The target is a head-tail connector protein from Enterococcus.

Target sequence: MTIEELKNYLRIDTKSDDSLLEMLRLSAEAYILGAVDNQEQAKLDARFKLAVALLVGSWYESRSNESASTSEIPFGVQSIITQLRGV

Starting nanobody, numbered sequentially along its chain: QVQLVESGGGLVQAGGSLTLSCVASGRTSSTNTMGWFRQAPGKEREFVAAIYWKFDFTNYADSVKGRFTISRDDAKNTVYLQMNSLKPEETAVYYCAAADRVVSRPTPSSFDYWGQGTQVTVSS

A model of the two together, with the target as the first chain:
Amino acid sequence: MTIEELKNYLRIDTKSDDSLLEMLRLSAEAYILGAVDNQEQAKLDARFKLAVALLVGSWYESRSNESASTSEIPFGVQSIITQLRGV
Amino acid sequence: QVQLVESGGGLVQAGGSLTLSCVASGRTSSTNTMGWFRQAPGKEREFVAAIYWKFDFTNYADSVKGRFTISRDDAKNTVYLQMNSLKPEETAVYYCAAADRVVSRPTPSSFDYWGQGTQVTVSS
């Protein structure tokens, strides 16, 4: 998923956070792909894009004060990962 | 402009079922998230369920998992909420909501468009 596609899904209009968003995108992709069996097939699935957007959106909204690390998985992401394991 | 109109509310006995409908006129391909919220008297509006339209994926509040089902009909631009095994504490005004983005945190401030709401009353 491109950063522009991600920003469109999240409706982020500024460019000032592009470096942060790229880092979060890469981290979200690694998290999801680390949990699936067929990474190349998972990357082609539309649900992969949704899982990335949910993770990045949650981490981006939390960036101001507490650790955005893995203290809590966003609502629905675990279910998507389970579905992607079946591809 | 997206306009949301809810229907299907009413009076039902505890343990009963209702189906709510939300017609989303003016919806475009940019509308990524639709959902249901509810507001009981004296309480804040709370999340019930969401559907990520482009992805055909759904999420639920923990309190309704296994009892409520959100679904859609693309041809009718309609989102449904099937509510089973209703409890008296679920008496509330139920609101349909929509956003032109993927919503990661389903709070009321995350949604751009709202319906007028439909009353659901669950008698004990």

The structures described here are computed rather than measured, so every effect on binding is a prediction.

## Glycine at 102

The V102G variant is predicted to bind far less tightly than the current lead, which at this point is the starting nanobody. In the lead, V102 of CDR3 makes a backbone hydrogen bond with target Y9 and rests against Y9, L50, A53 and L54. The variant has no reliable pose. Glycine can still offer the backbone bond, but it probably leaves this hydrophobic patch unfilled and loosens the loop.

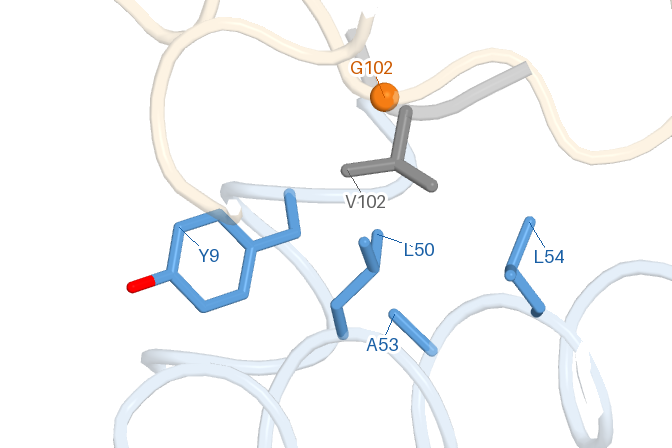
V102G laid onto the lead's pose, with the old side chain gray, the new residue orange and target Y9, L50, A53 and L54 blue. In every panel, a dashed line is a polar contact in that particular model; the text follows the consensus of the predictions, so the two can differ.

## Phenylalanine at 102

Predicted binding after V102F is far worse than that of the current lead, again with no dependable pose. Phenylalanine is hydrophobic like valine, but its rigid ring may be too bulky for the space between target Y9 and L50.

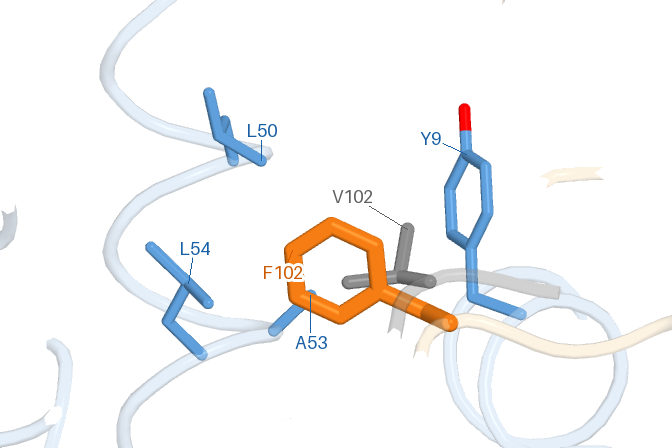
V102F with target Y9, L50, A53 and L54.

## Positions 52, 59 and 103

The form carrying Y52W, N59S and V103I is expected to perform far worse than the current lead. In the lead's CDR2, Y52 lies against target L50 and L54, and N59 against F75, while V103 of CDR3 only grazes target L54. Tryptophan could crowd the leucines, but without a settled pose no single mutation can be blamed.

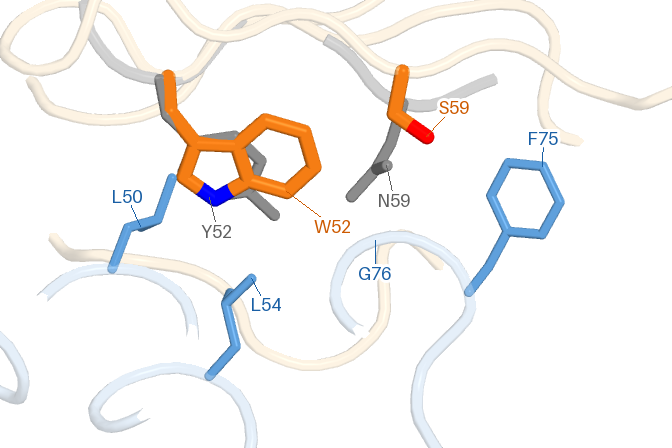
Y52W and N59S with target L50, L54, F75 and G76.

## Positions 57 and 104

The modeled complex with F57Y and S104V is far weaker than that of the current lead. Binder F57, in CDR2, normally covers target L50, G76 and I80. Binder S104, in CDR3, sits by target G57 and S58 and hydrogen-bonds to the backbone of L54. Valine cannot make that side-chain bond, a possible cost, though the uncertain pose leaves the cause open.

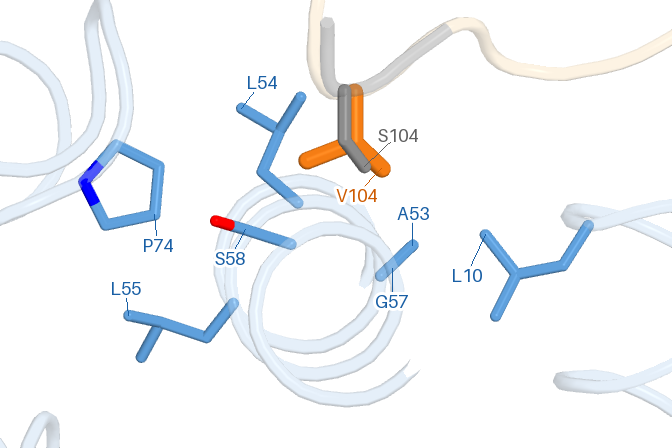
S104V laid onto the lead's pose, near target L54, G57 and S58.

## Positions 100 and 104

Binding after D100E and S104T is predicted to be better than that of the current lead. In CDR3, D100 hardly reaches target R11, whereas glutamate, one carbon longer, lies against it and forms a salt bridge. T104 keeps a hydroxyl, now bonded to target E61 instead of the L54 backbone, and packs against L54 and G57.

Elsewhere, binder R101 gains a salt bridge with target E61 and binder F57 reaches Q83, while binder V102 loses touch with A53. Either mutation could account for the gain, and both pass into the new lead.

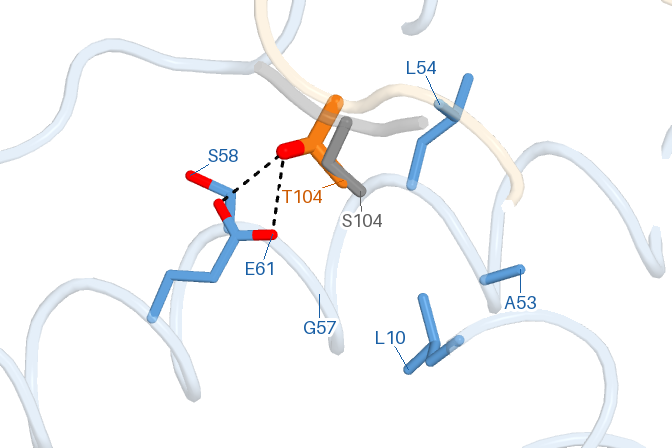
S104T with target L54, G57, S58 and E61.

## Arginine at 52

Against the target, the Y52R form is expected to perform far worse than the current lead. Binder Y52 now touches target L50, L54 and F75, and replacing it leaves no convincing pose. A flexible, charged side chain is probably a poor substitute for a ring on this nonpolar surface.

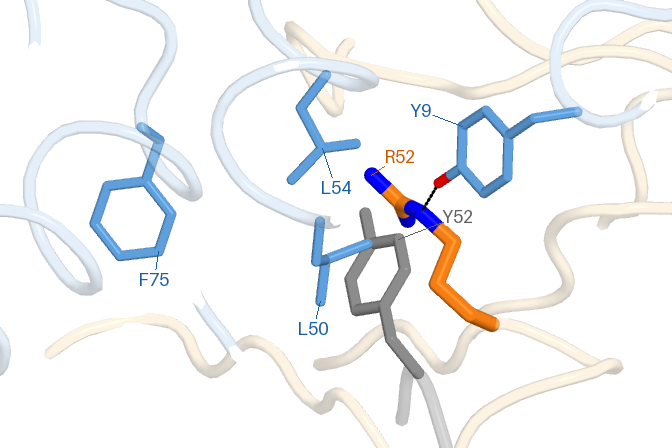
Y52R with target Y9, L50, L54 and F75.

## Glycine at 55

The F55G variant is predicted to bind far less tightly than the current lead. F55, in CDR2, nestles against target Y9, K49 and L50. Glycine removes the whole side chain, and the lost hydrophobic contact plausibly explains why no clear pose emerges.

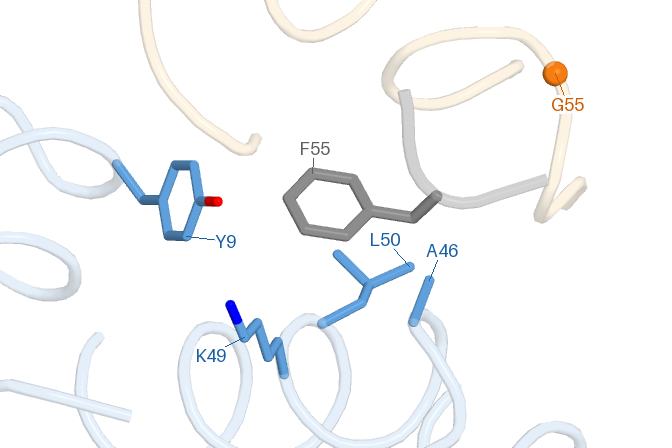
F55G laid onto the lead's pose, near target Y9, A46, K49 and L50.

## Alanine at 57

Computed binding after F57A is worse than that of the current lead. The ring spans target L50, G76, S79, I80 and Q83, whereas alanine touches only R47. Binder N59 picks up target G76, but binder Y52 loses F75. A methyl group appears too small for so broad a surface.

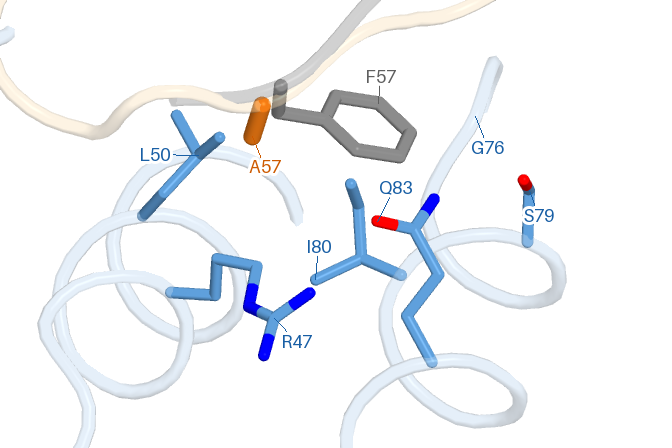
F57A with target R47, L50, G76, S79, I80 and Q83.

## Positions 52, 59 and 106

The form with Y52H, N59S and P106L is predicted to perform far worse than the current lead. All three original residues, including P106 in CDR3, touch target F75. Disturbing them together may dismantle the packing around that ring, but no trustworthy pose is available to show which matters most.

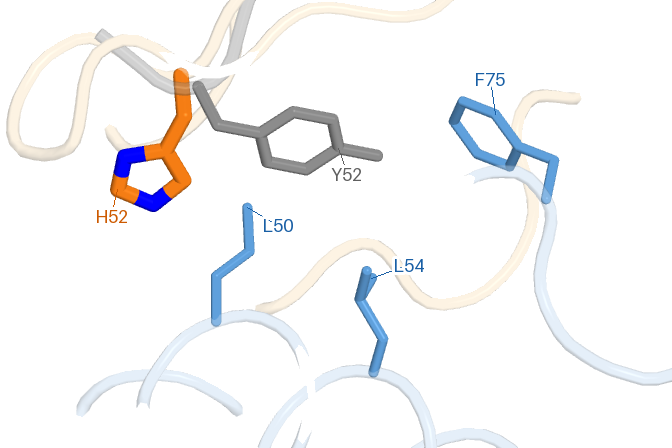
Y52H laid onto the lead's pose, near target L50, L54 and F75.

## Positions 54, 57 and 102

The variant with K54E, F57Y and V102L is predicted to bind more tightly than the current lead. Binder K54, in CDR2, has no lasting contact, but glutamate there touches target Y9 and hydrogen-bonds to it. Binder Y57 keeps a ring against target L50, I80 and Q83, trades G76 for R47, and adds hydrogen bonds to S79 and Q83. Tyrosine seems suited to a site where nonpolar and polar residues meet, so it is unlikely to be the sole cause of the earlier loss with S104V.

Binder L102 retains the backbone bond to target Y9 and the packing against Y9 and L50, though not L54. Binder T104 gains contact with target S58 and a backbone bond to F75, while binder R101 loses its bridge to E61. The three mutations enter the new lead together, their shares unresolved.

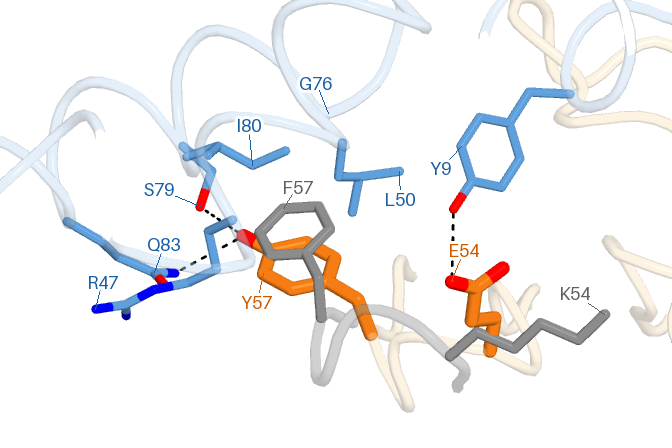
F57Y and K54E with target Y9, R47, L50, S79, I80 and Q83.

## Aspartate at 101

Modeled binding after R101D is far worse than that of the current lead. Arginine at this CDR3 position rests against target L10. Aspartate touches both L10 and R11, but brings a negative charge close to target E61, and binder T104 loses its backbone bond to target F75. Repulsion from E61 is the likely penalty.

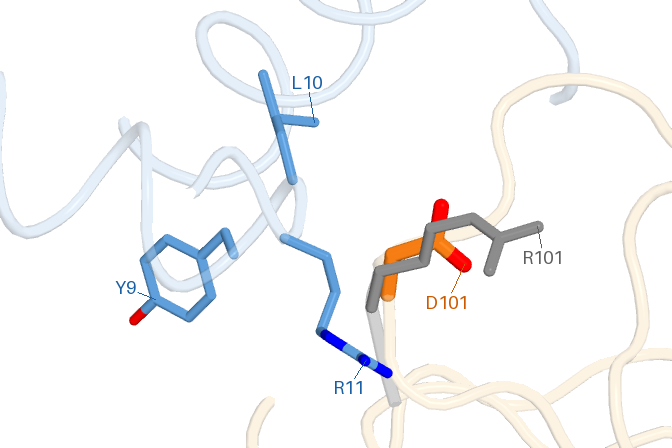
R101D with target Y9, L10 and R11.

## Valine at 102

The L102V form, which restores the original residue, is expected to perform worse than the current lead. Valine keeps the contacts with target Y9 and L50 and regains L54, and binder F55 reaches target A46. However, binder Y57 loses its hydrogen bond to target Q83, and binder R101 and T104 lose touch with target L10 and S58, respectively. This reversal isolates a benefit of leucine, which may lie in how it seats the rest of the interface.

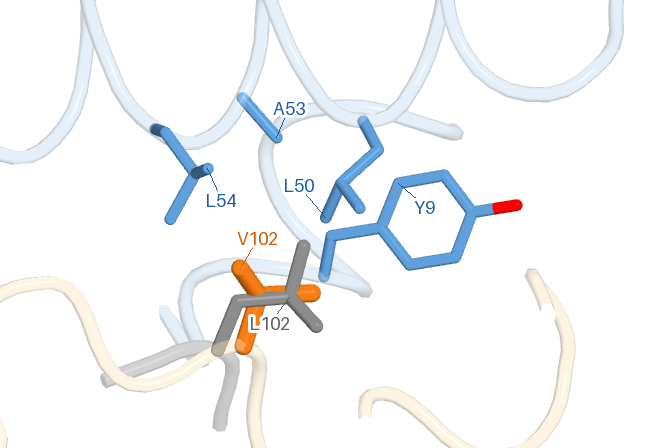
L102V with target Y9, L50, A53 and L54.

## Positions 104 and 105

The variant with T104V and R105G is predicted to bind less tightly than the current lead. Valine resembles threonine in shape and preserves the packing against target L54, G57 and S58, but the hydrogen bonds to E61 and the F75 backbone disappear. Glycine also gives up the bond from binder R105 to target S62. The lost polar contacts probably matter, though the two mutations cannot be separated.

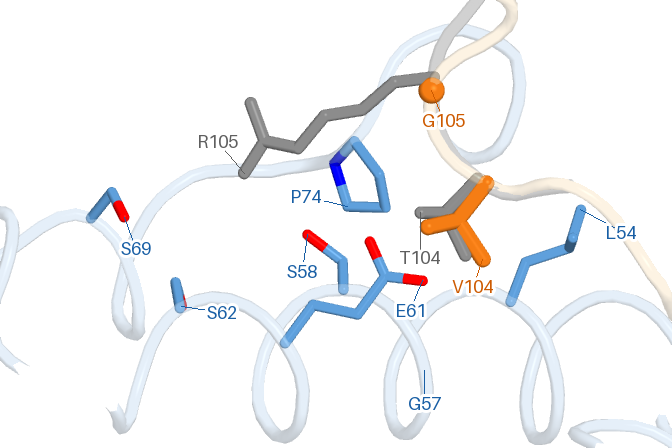
T104V and R105G with target L54, G57, S58, E61 and S62.

## Positions 102, 104 and 105

Binding after L102M, T104E and R105W is predicted to be far worse than that of the current lead, with no credible pose. Methionine changes the shape offered to target Y9 and L50, glutamate puts an acid where threonine bonds to target E61, and tryptophan removes a nearby positive charge. Repulsion is plausible, but any of the three could contribute.

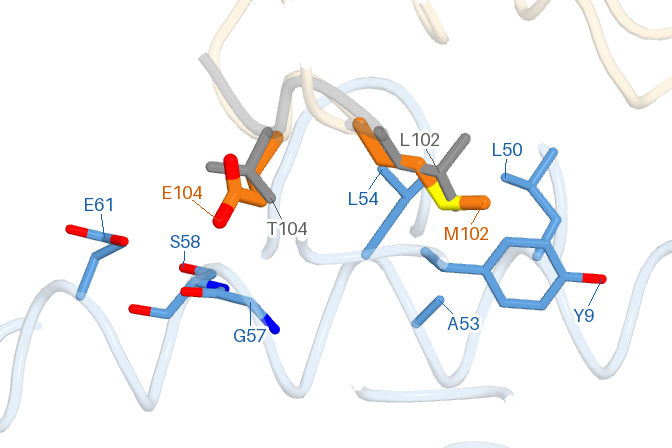
T104E and L102M with target Y9, L50, L54, G57, S58 and E61.

## Glutamine at 32

The N32Q form is expected to perform better than the current lead. In CDR1, N32 merely brushes target N8 and Y9. Glutamine carries the same amide on a longer chain and packs against Y9, so extra reach is the likely advantage. The mutation is carried forward.

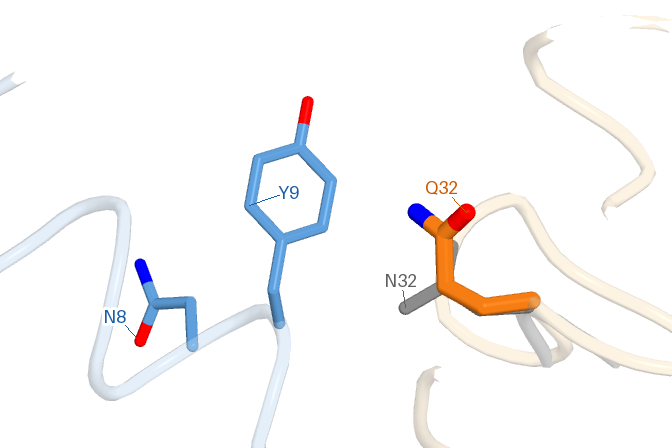
N32Q with target N8 and Y9.

## Methionine at 52

The modeled Y52M complex is far weaker than that of the current lead. Methionine keeps tyrosine's contacts with target L50 and L54 and adds F75. Yet binder Y57 loses contact with target R47 and Q83, including the Q83 hydrogen bond. Hydrophobicity alone seems insufficient, and the tyrosine ring may help hold CDR2 in position.

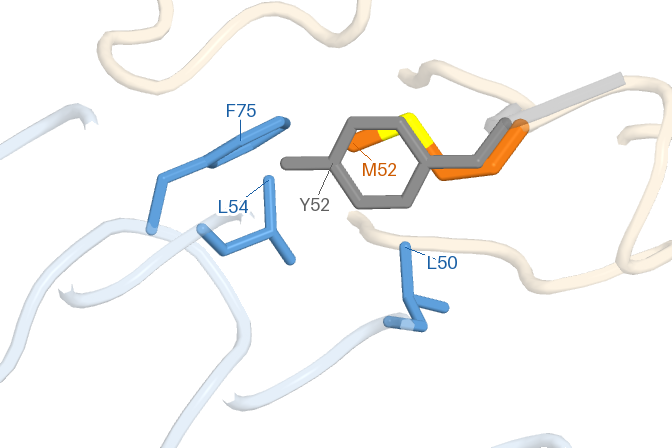
Y52M with target L50, L54 and F75.

## The resulting design

The best design overall carries N32Q, K54E, F57Y, D100E, V102L and S104T. It has a confidently modeled interface and is predicted to bind far better than the starting nanobody.

Final sequence: QVQLVESGGGLVQAGGSLTLSCVASGRTSSTQTMGWFRQAPGKEREFVAAIYWEFDYTNYADSVKGRFTISRDDAKNTVYLQMNSLKPEETAVYYCAAAERLVTRPTPSSFDYWGQGTQVTVSS

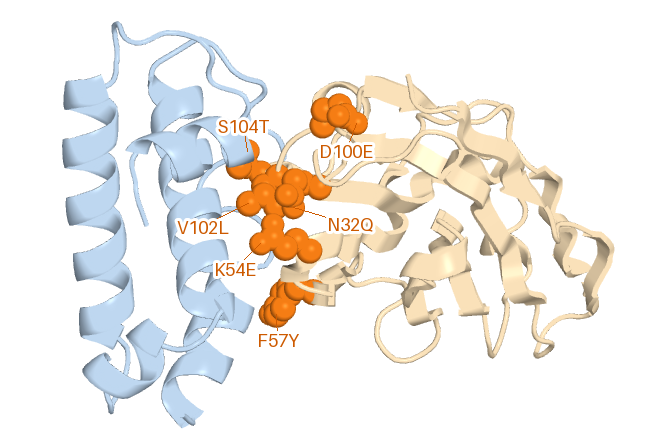
The final complex, with the target pale blue, the binder pale orange and the mutated side chains as orange spheres.

## What the target asks of a binder

The predictions favor close hydrophobic packing around target Y9, L50 and L54. The binder supplies it with tyrosine at 52, phenylalanine at 55 and a medium aliphatic residue at 102, preferably leucine, whose backbone bonds to Y9. Binder position 57 suits an aromatic ring, with tyrosine able to hydrogen-bond to target S79 and Q83. Binder F47, A50, N59 and P106 surround target F75, though none is tested alone.

Around this core, the models favor polar side chains long enough to meet their partners: binder Q32 and E54 at target Y9, and binder E100 at target R11. Near target E61, they favor a small hydroxyl residue at 104 and arginines at 101 and 105. The evidence for binder positions 54, 100, 104 and 105 comes only from combined mutations.

The predictions argue against replacing binder Y52, stripping the side chain at 55, 57 or 102, placing a bulky ring at 102, or bringing negative charge close to target E61.